Substitutions in a nanobody designed against a Nitrososphaera response regulator

The target was a Nitrososphaera response regulator with CheY-like receiver, AAA-type ATPase, and DNA-binding domains.

Target sequence, possibly a single domain: MRILVAEDESNILLMYKIFLEGEGHDVITSRDGIECVEQYELWNQKNLPFDVVMMDYRMPKMDGRDAAKRILAIHPGQTIVMITAYSKELEGLFSGIEEIQVLQKPFELDSLLELLKSVYERKRSQPTSSLT

Starting nanobody (both chains numbered sequentially): QVQLVESGGGLVQAGDSLRLACAASGITSRLFSMGWFRQAPGKEREYIARIIVYVNFQYYADSVKGRYTISRDNAKNTAYLQMNSLKPEDTANYYCAAAKLVSFEPKESAFNYWGQGTQVTVSS

All structures and binding outcomes described here were computed, and none was measured.

Round 1. The substitution V102D replaced a valine in the binder's CDR3 that lay against target F107 and L109 and shared a backbone hydrogen bond with F107. Predicted affinity was far lower, and the starting design remained the reference for comparison. The variant could not be placed reliably on the target. A likely reason was the cost of stripping water from a charged group in a nonpolar site.

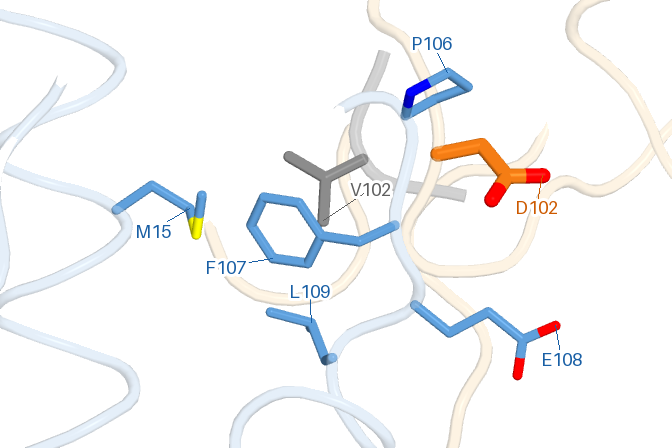
V102D laid onto the earlier design's pose near target M15, F107 and L109, with the old side chain gray, the new one orange and target residues blue. Here and below, any dashes link polar atoms that lie close in one sampled model; the text goes by what most predictions agree on, which may be fewer bonds.

Round 2. A110L enlarged a CDR3 alanine that had no persistent contact with the target. The variant ranked better and became the reference. Binder L110 also stayed off the target, while binder F104 gained contact with target N11 and binder R30 lost a backbone hydrogen bond to target D110. These shifts did not clearly explain the gain.

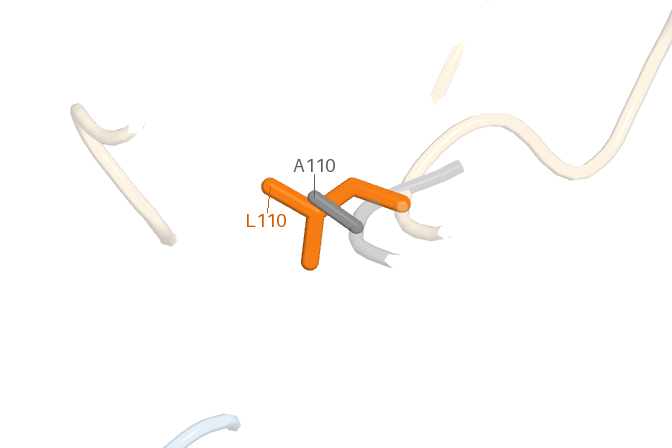
A110L in the binder, with no target residue close enough to be drawn.

Round 3. Y54Q and K100G were introduced together. In CDR2, Y54 had rested on target M15, F19 and L109, and in CDR3, K100 had touched target E108. The pair was predicted to diminish binding greatly and was discarded. No dependable bound structure emerged. Loss of the aromatic surface or a more flexible CDR3 could have been responsible, but the effects were not separated.

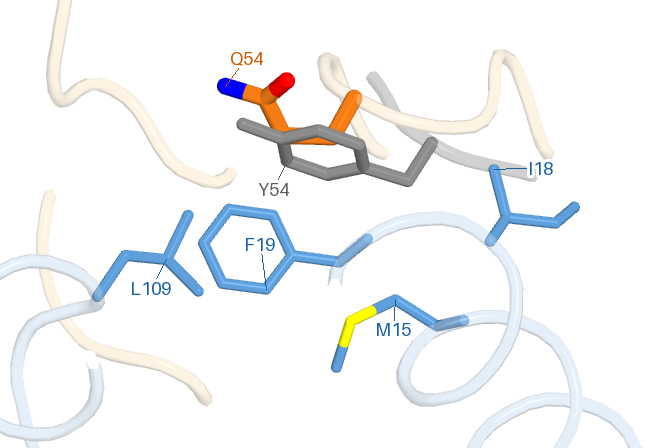
Y54Q beside target M15, I18, F19 and L109.

Round 4. V102F put an aromatic ring in place of the valine that contacted target F107 and L109. The predicted effect was negative, so valine was retained. F102 kept the backbone hydrogen bond and its contact with F107 and reached target I12, M15 and Y16, but it left L109, and binder R30 lost its salt bridge to target E23. The larger ring probably made its new contacts at the expense of the surrounding fit.

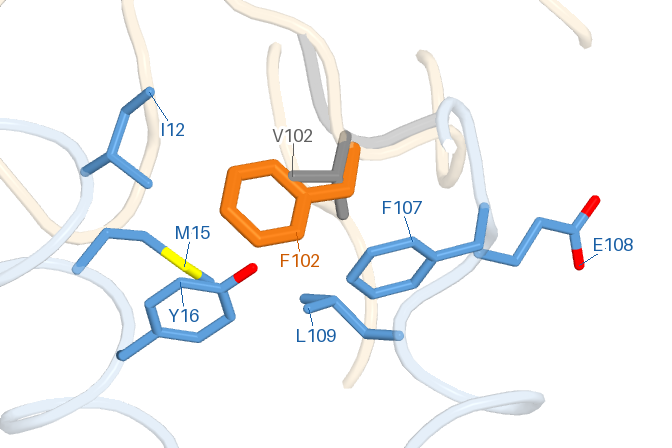
V102F among target I12, M15, Y16, F107 and L109.

Round 5. Y54R exchanged the CDR2 tyrosine lying across target M15, F19 and L109 for arginine. It ranked worse than the reference and was dropped. Of those partners, R54 kept only F19. Other contacts rearranged, and the salt bridge between binder R30 and target E23 was lost. A flexible, charged side chain seemed to cover this hydrophobic patch less well than a flat ring.

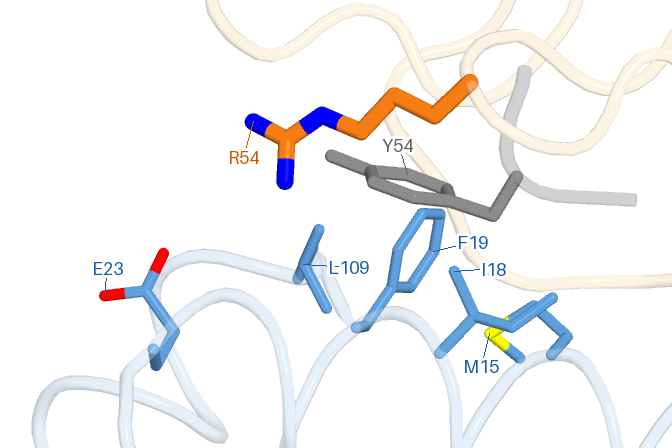
Y54R with target M15, I18, F19, E23 and L109.

Round 6. L101R and F104N were combined in CDR3, where L101 had contacted target P106 and F107, and F104 had contacted target N11 and I12. Predicted affinity was lower, and neither was kept. R101 retained the leucine's partners, whereas N104 only grazed target E7, E9, I12 and K105. Reduced nonpolar packing at position 104 may have outweighed contacts gained elsewhere, although a cost from the arginine could not be excluded.

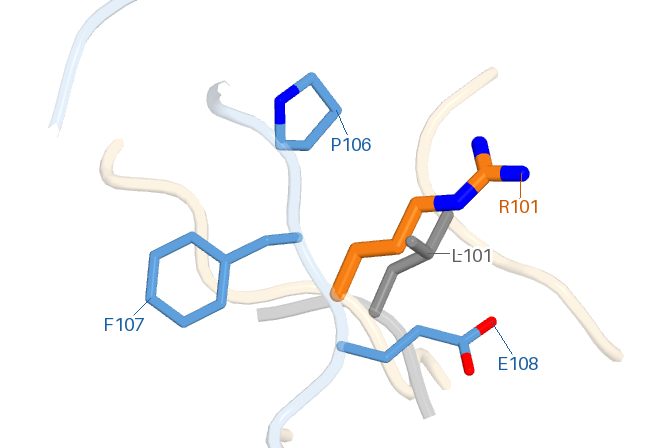
L101R next to target P106, F107 and E108.

Round 7. V55I in CDR2 was paired with F104L in CDR3. The valine had touched target L14 and M15, and the phenylalanine target N11 and I12. Together they were predicted to boost binding, and both entered the reference. I55 added N11 to the valine's contacts, and L104 lay against target E9 and I12. Binder V102 reached M15, binder K100 formed a salt bridge with target E108, and binder R30 regained its backbone hydrogen bond to target D110. The aliphatic pair may have seated the loops better, but neither substitution could be credited alone.

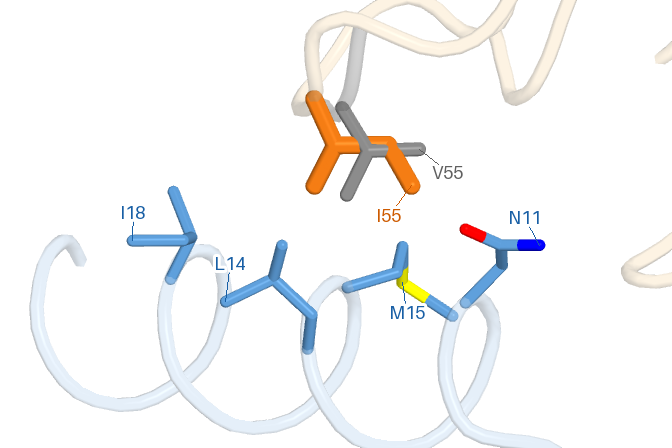
V55I alongside target N11, L14, M15 and I18.

Round 8. I52M altered a CDR2 isoleucine that only brushed target M15. Predicted affinity was essentially unchanged, and the reference stood. M52 made no lasting target contact. Binder Y54 gained target I18, binder K100 switched its salt bridge from target E108 to D110, and binder R30 lost its backbone hydrogen bond. Another nonpolar side chain of similar size appeared to be tolerated.

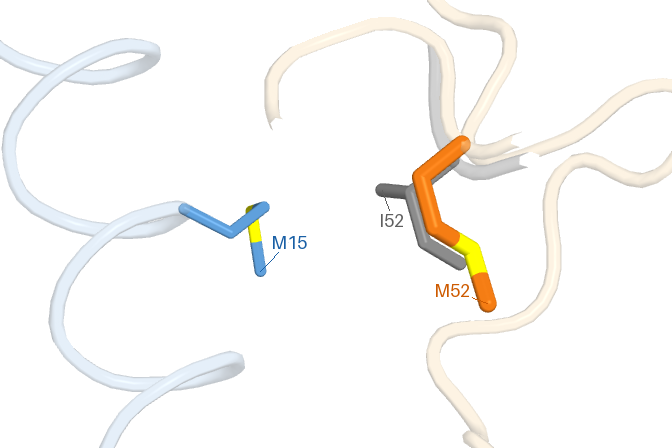
I52M near target M15.

Round 9. L104Y placed tyrosine at the CDR3 position where leucine met target E9 and I12. The variant ranked far worse, and leucine stayed. Y104 touched only I12, and binder V102 lost contact with target M15. Since phenylalanine had been accommodated here earlier, the added hydroxyl may have compounded a poorer fit of the ring, though the contacts did not fully explain so large a drop.

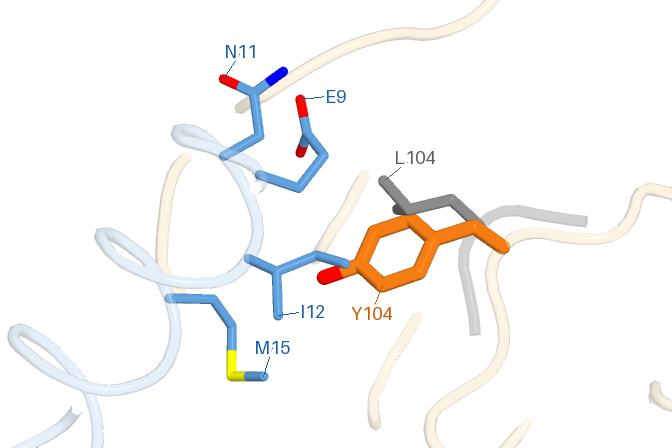
L104Y with target E9, N11, I12 and M15.

Round 10. F57K replaced a CDR2 phenylalanine that leaned on target N11. Predicted affinity was higher, making this variant the reference. K57 still contacted N11, which now also formed a hydrogen bond with binder Y59. Binder I52 settled against target M15, and binder L101 reached target E108. Lysine plausibly suited this polar spot because its chain could maintain contact while its charged tip stayed in water.

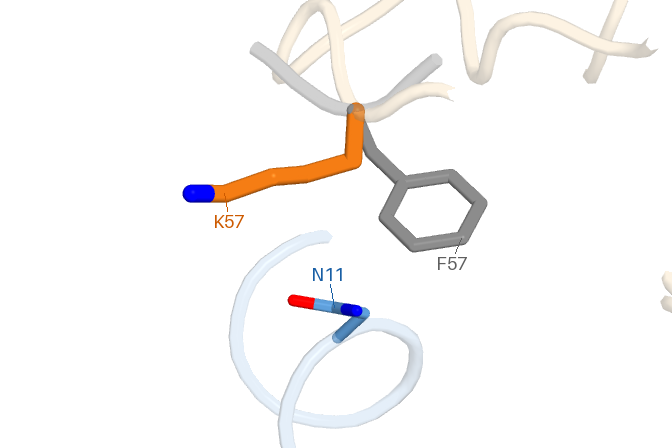
F57K beside target N11.

Round 11. E105D and P106T changed adjacent residues of the binder's CDR3, neither of which consistently touched the target. The predicted effect was neutral, and the pair was not carried forward. The new residues likewise stayed clear, although binder Y54 gained contact with target I18. Their position outside the interface probably accounted for the tolerance.

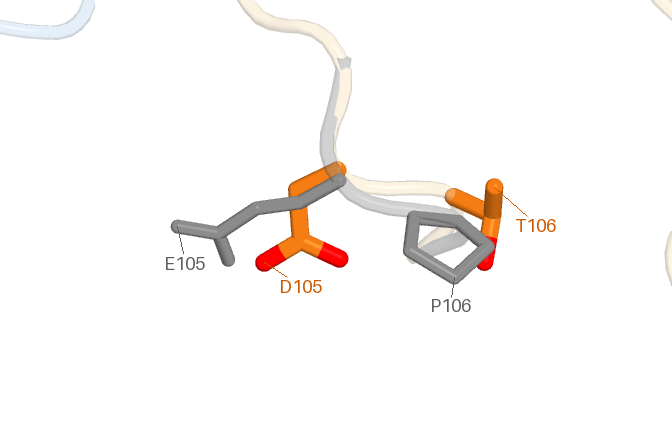
Binder substitutions E105D and P106T, with no target residue near enough to be drawn.

Round 12. F32K introduced lysine in CDR1, where phenylalanine had sat against target I12 and M15. Predicted binding was sharply diminished, and the reference was kept. The modelled complex was too uncertain for contacts to be assigned. The same exchange had helped at position 57, but here it presumably removed useful ring packing and brought a charge up against hydrophobic side chains.

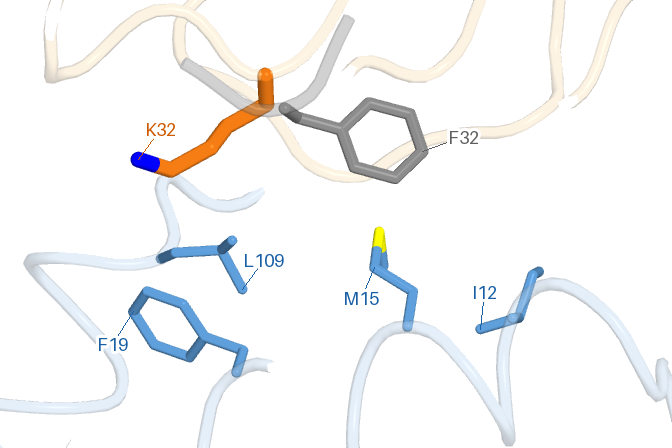
F32K near target I12, M15, F19 and L109.

Round 13. V102Y substituted tyrosine for the CDR3 valine, which by then contacted target M15, F107 and L109. The predicted effect was strongly negative, and the substitution was rejected. Y102 preserved the backbone hydrogen bond and touched target I12, M15, K105 and F107, but not L109. Binder R30, F32 and I52 lost contact with target F19, I12 and M15, respectively. As with phenylalanine, the bulky ring seemed to displace other parts of the interface.

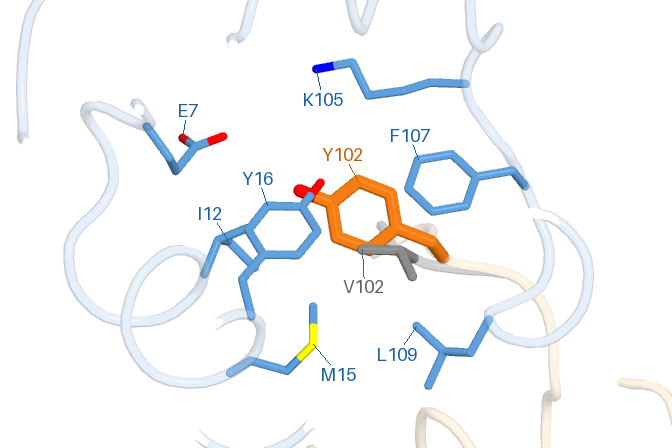
V102Y among target I12, M15, K105, F107 and L109.

Round 14. I52R put arginine in place of the CDR2 isoleucine resting on target M15. This design ranked far worse and was set aside. It yielded no trustworthy binding geometry. A long, charged side chain was probably hard to accommodate beside the nonpolar M15.

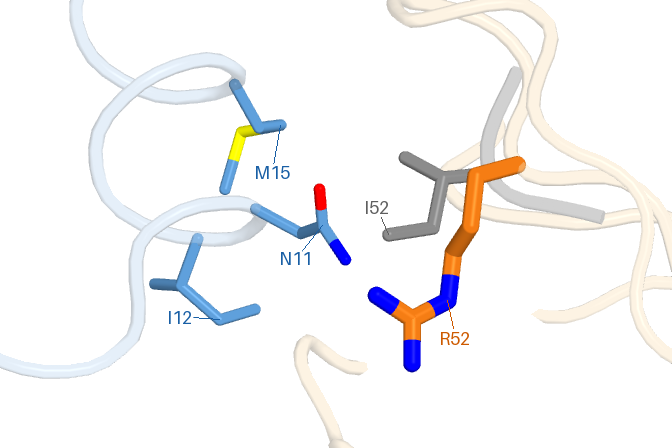
I52R with target N11, I12 and M15.

Round 15. I52D exchanged the same isoleucine, in contact with target M15, for aspartate. Predicted affinity was lower, leaving the reference unchanged. D52 still touched M15, as binder Y54 now did too, so lost contacts did not explain the result. Taken with the methionine and arginine variants, it suggested that charge of either sign was unfavorable here.

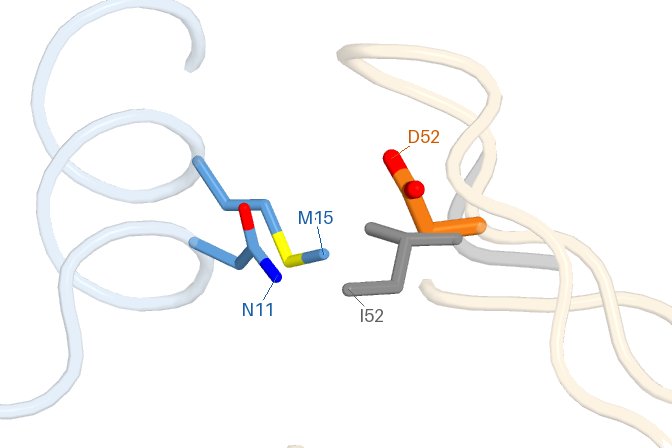
I52D next to target N11 and M15.

The best design was that of round 10, which carried V55I, F57K, F104L and A110L. It ranked far better than the starting nanobody, and its interface was predicted with confidence.

Final sequence: QVQLVESGGGLVQAGDSLRLACAASGITSRLFSMGWFRQAPGKEREYIARIIVYINKQYYADSVKGRYTISRDNAKNTAYLQMNSLKPEDTANYYCAAAKLVSLEPKESLFNYWGQGTQVTVSS

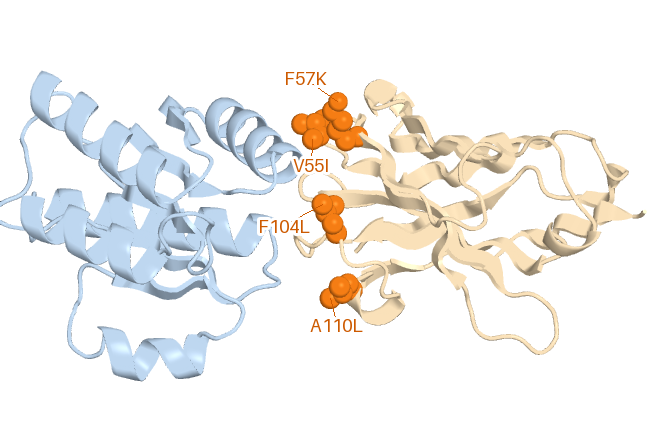
The whole final complex, with the target pale blue, the binder pale orange and side chains that differ from the start shown as orange spheres.

Overall, the predictions favored a binder that covered the hydrophobic surface formed by target I12, M15, F19, F107 and L109 with closely fitting, uncharged side chains. These were aromatic residues at binder positions 32 and 54, a medium-sized nonpolar residue at 52, and a compact valine at 102, whose backbone bonded to target F107. Isoleucine at 55 and leucine at 104 were favored as a pair, and leucine at 110 helped without steady target contact.

Around this core, the preferred design made polar contacts. Lysine ranked above phenylalanine at binder position 57, beside target N11, which was hydrogen-bonded to binder Y59. Binder R30 formed salt bridges with target E23 and D110, binder K100 did so with target E108, and binder L101 lay along the target's P106 to E108 loop, although the contributions of R30, Y59, K100 and L101 were not isolated. The predictions disfavored charge at binder positions 32, 52, 54 and 102, aromatic bulk at 102, and tyrosine at 104.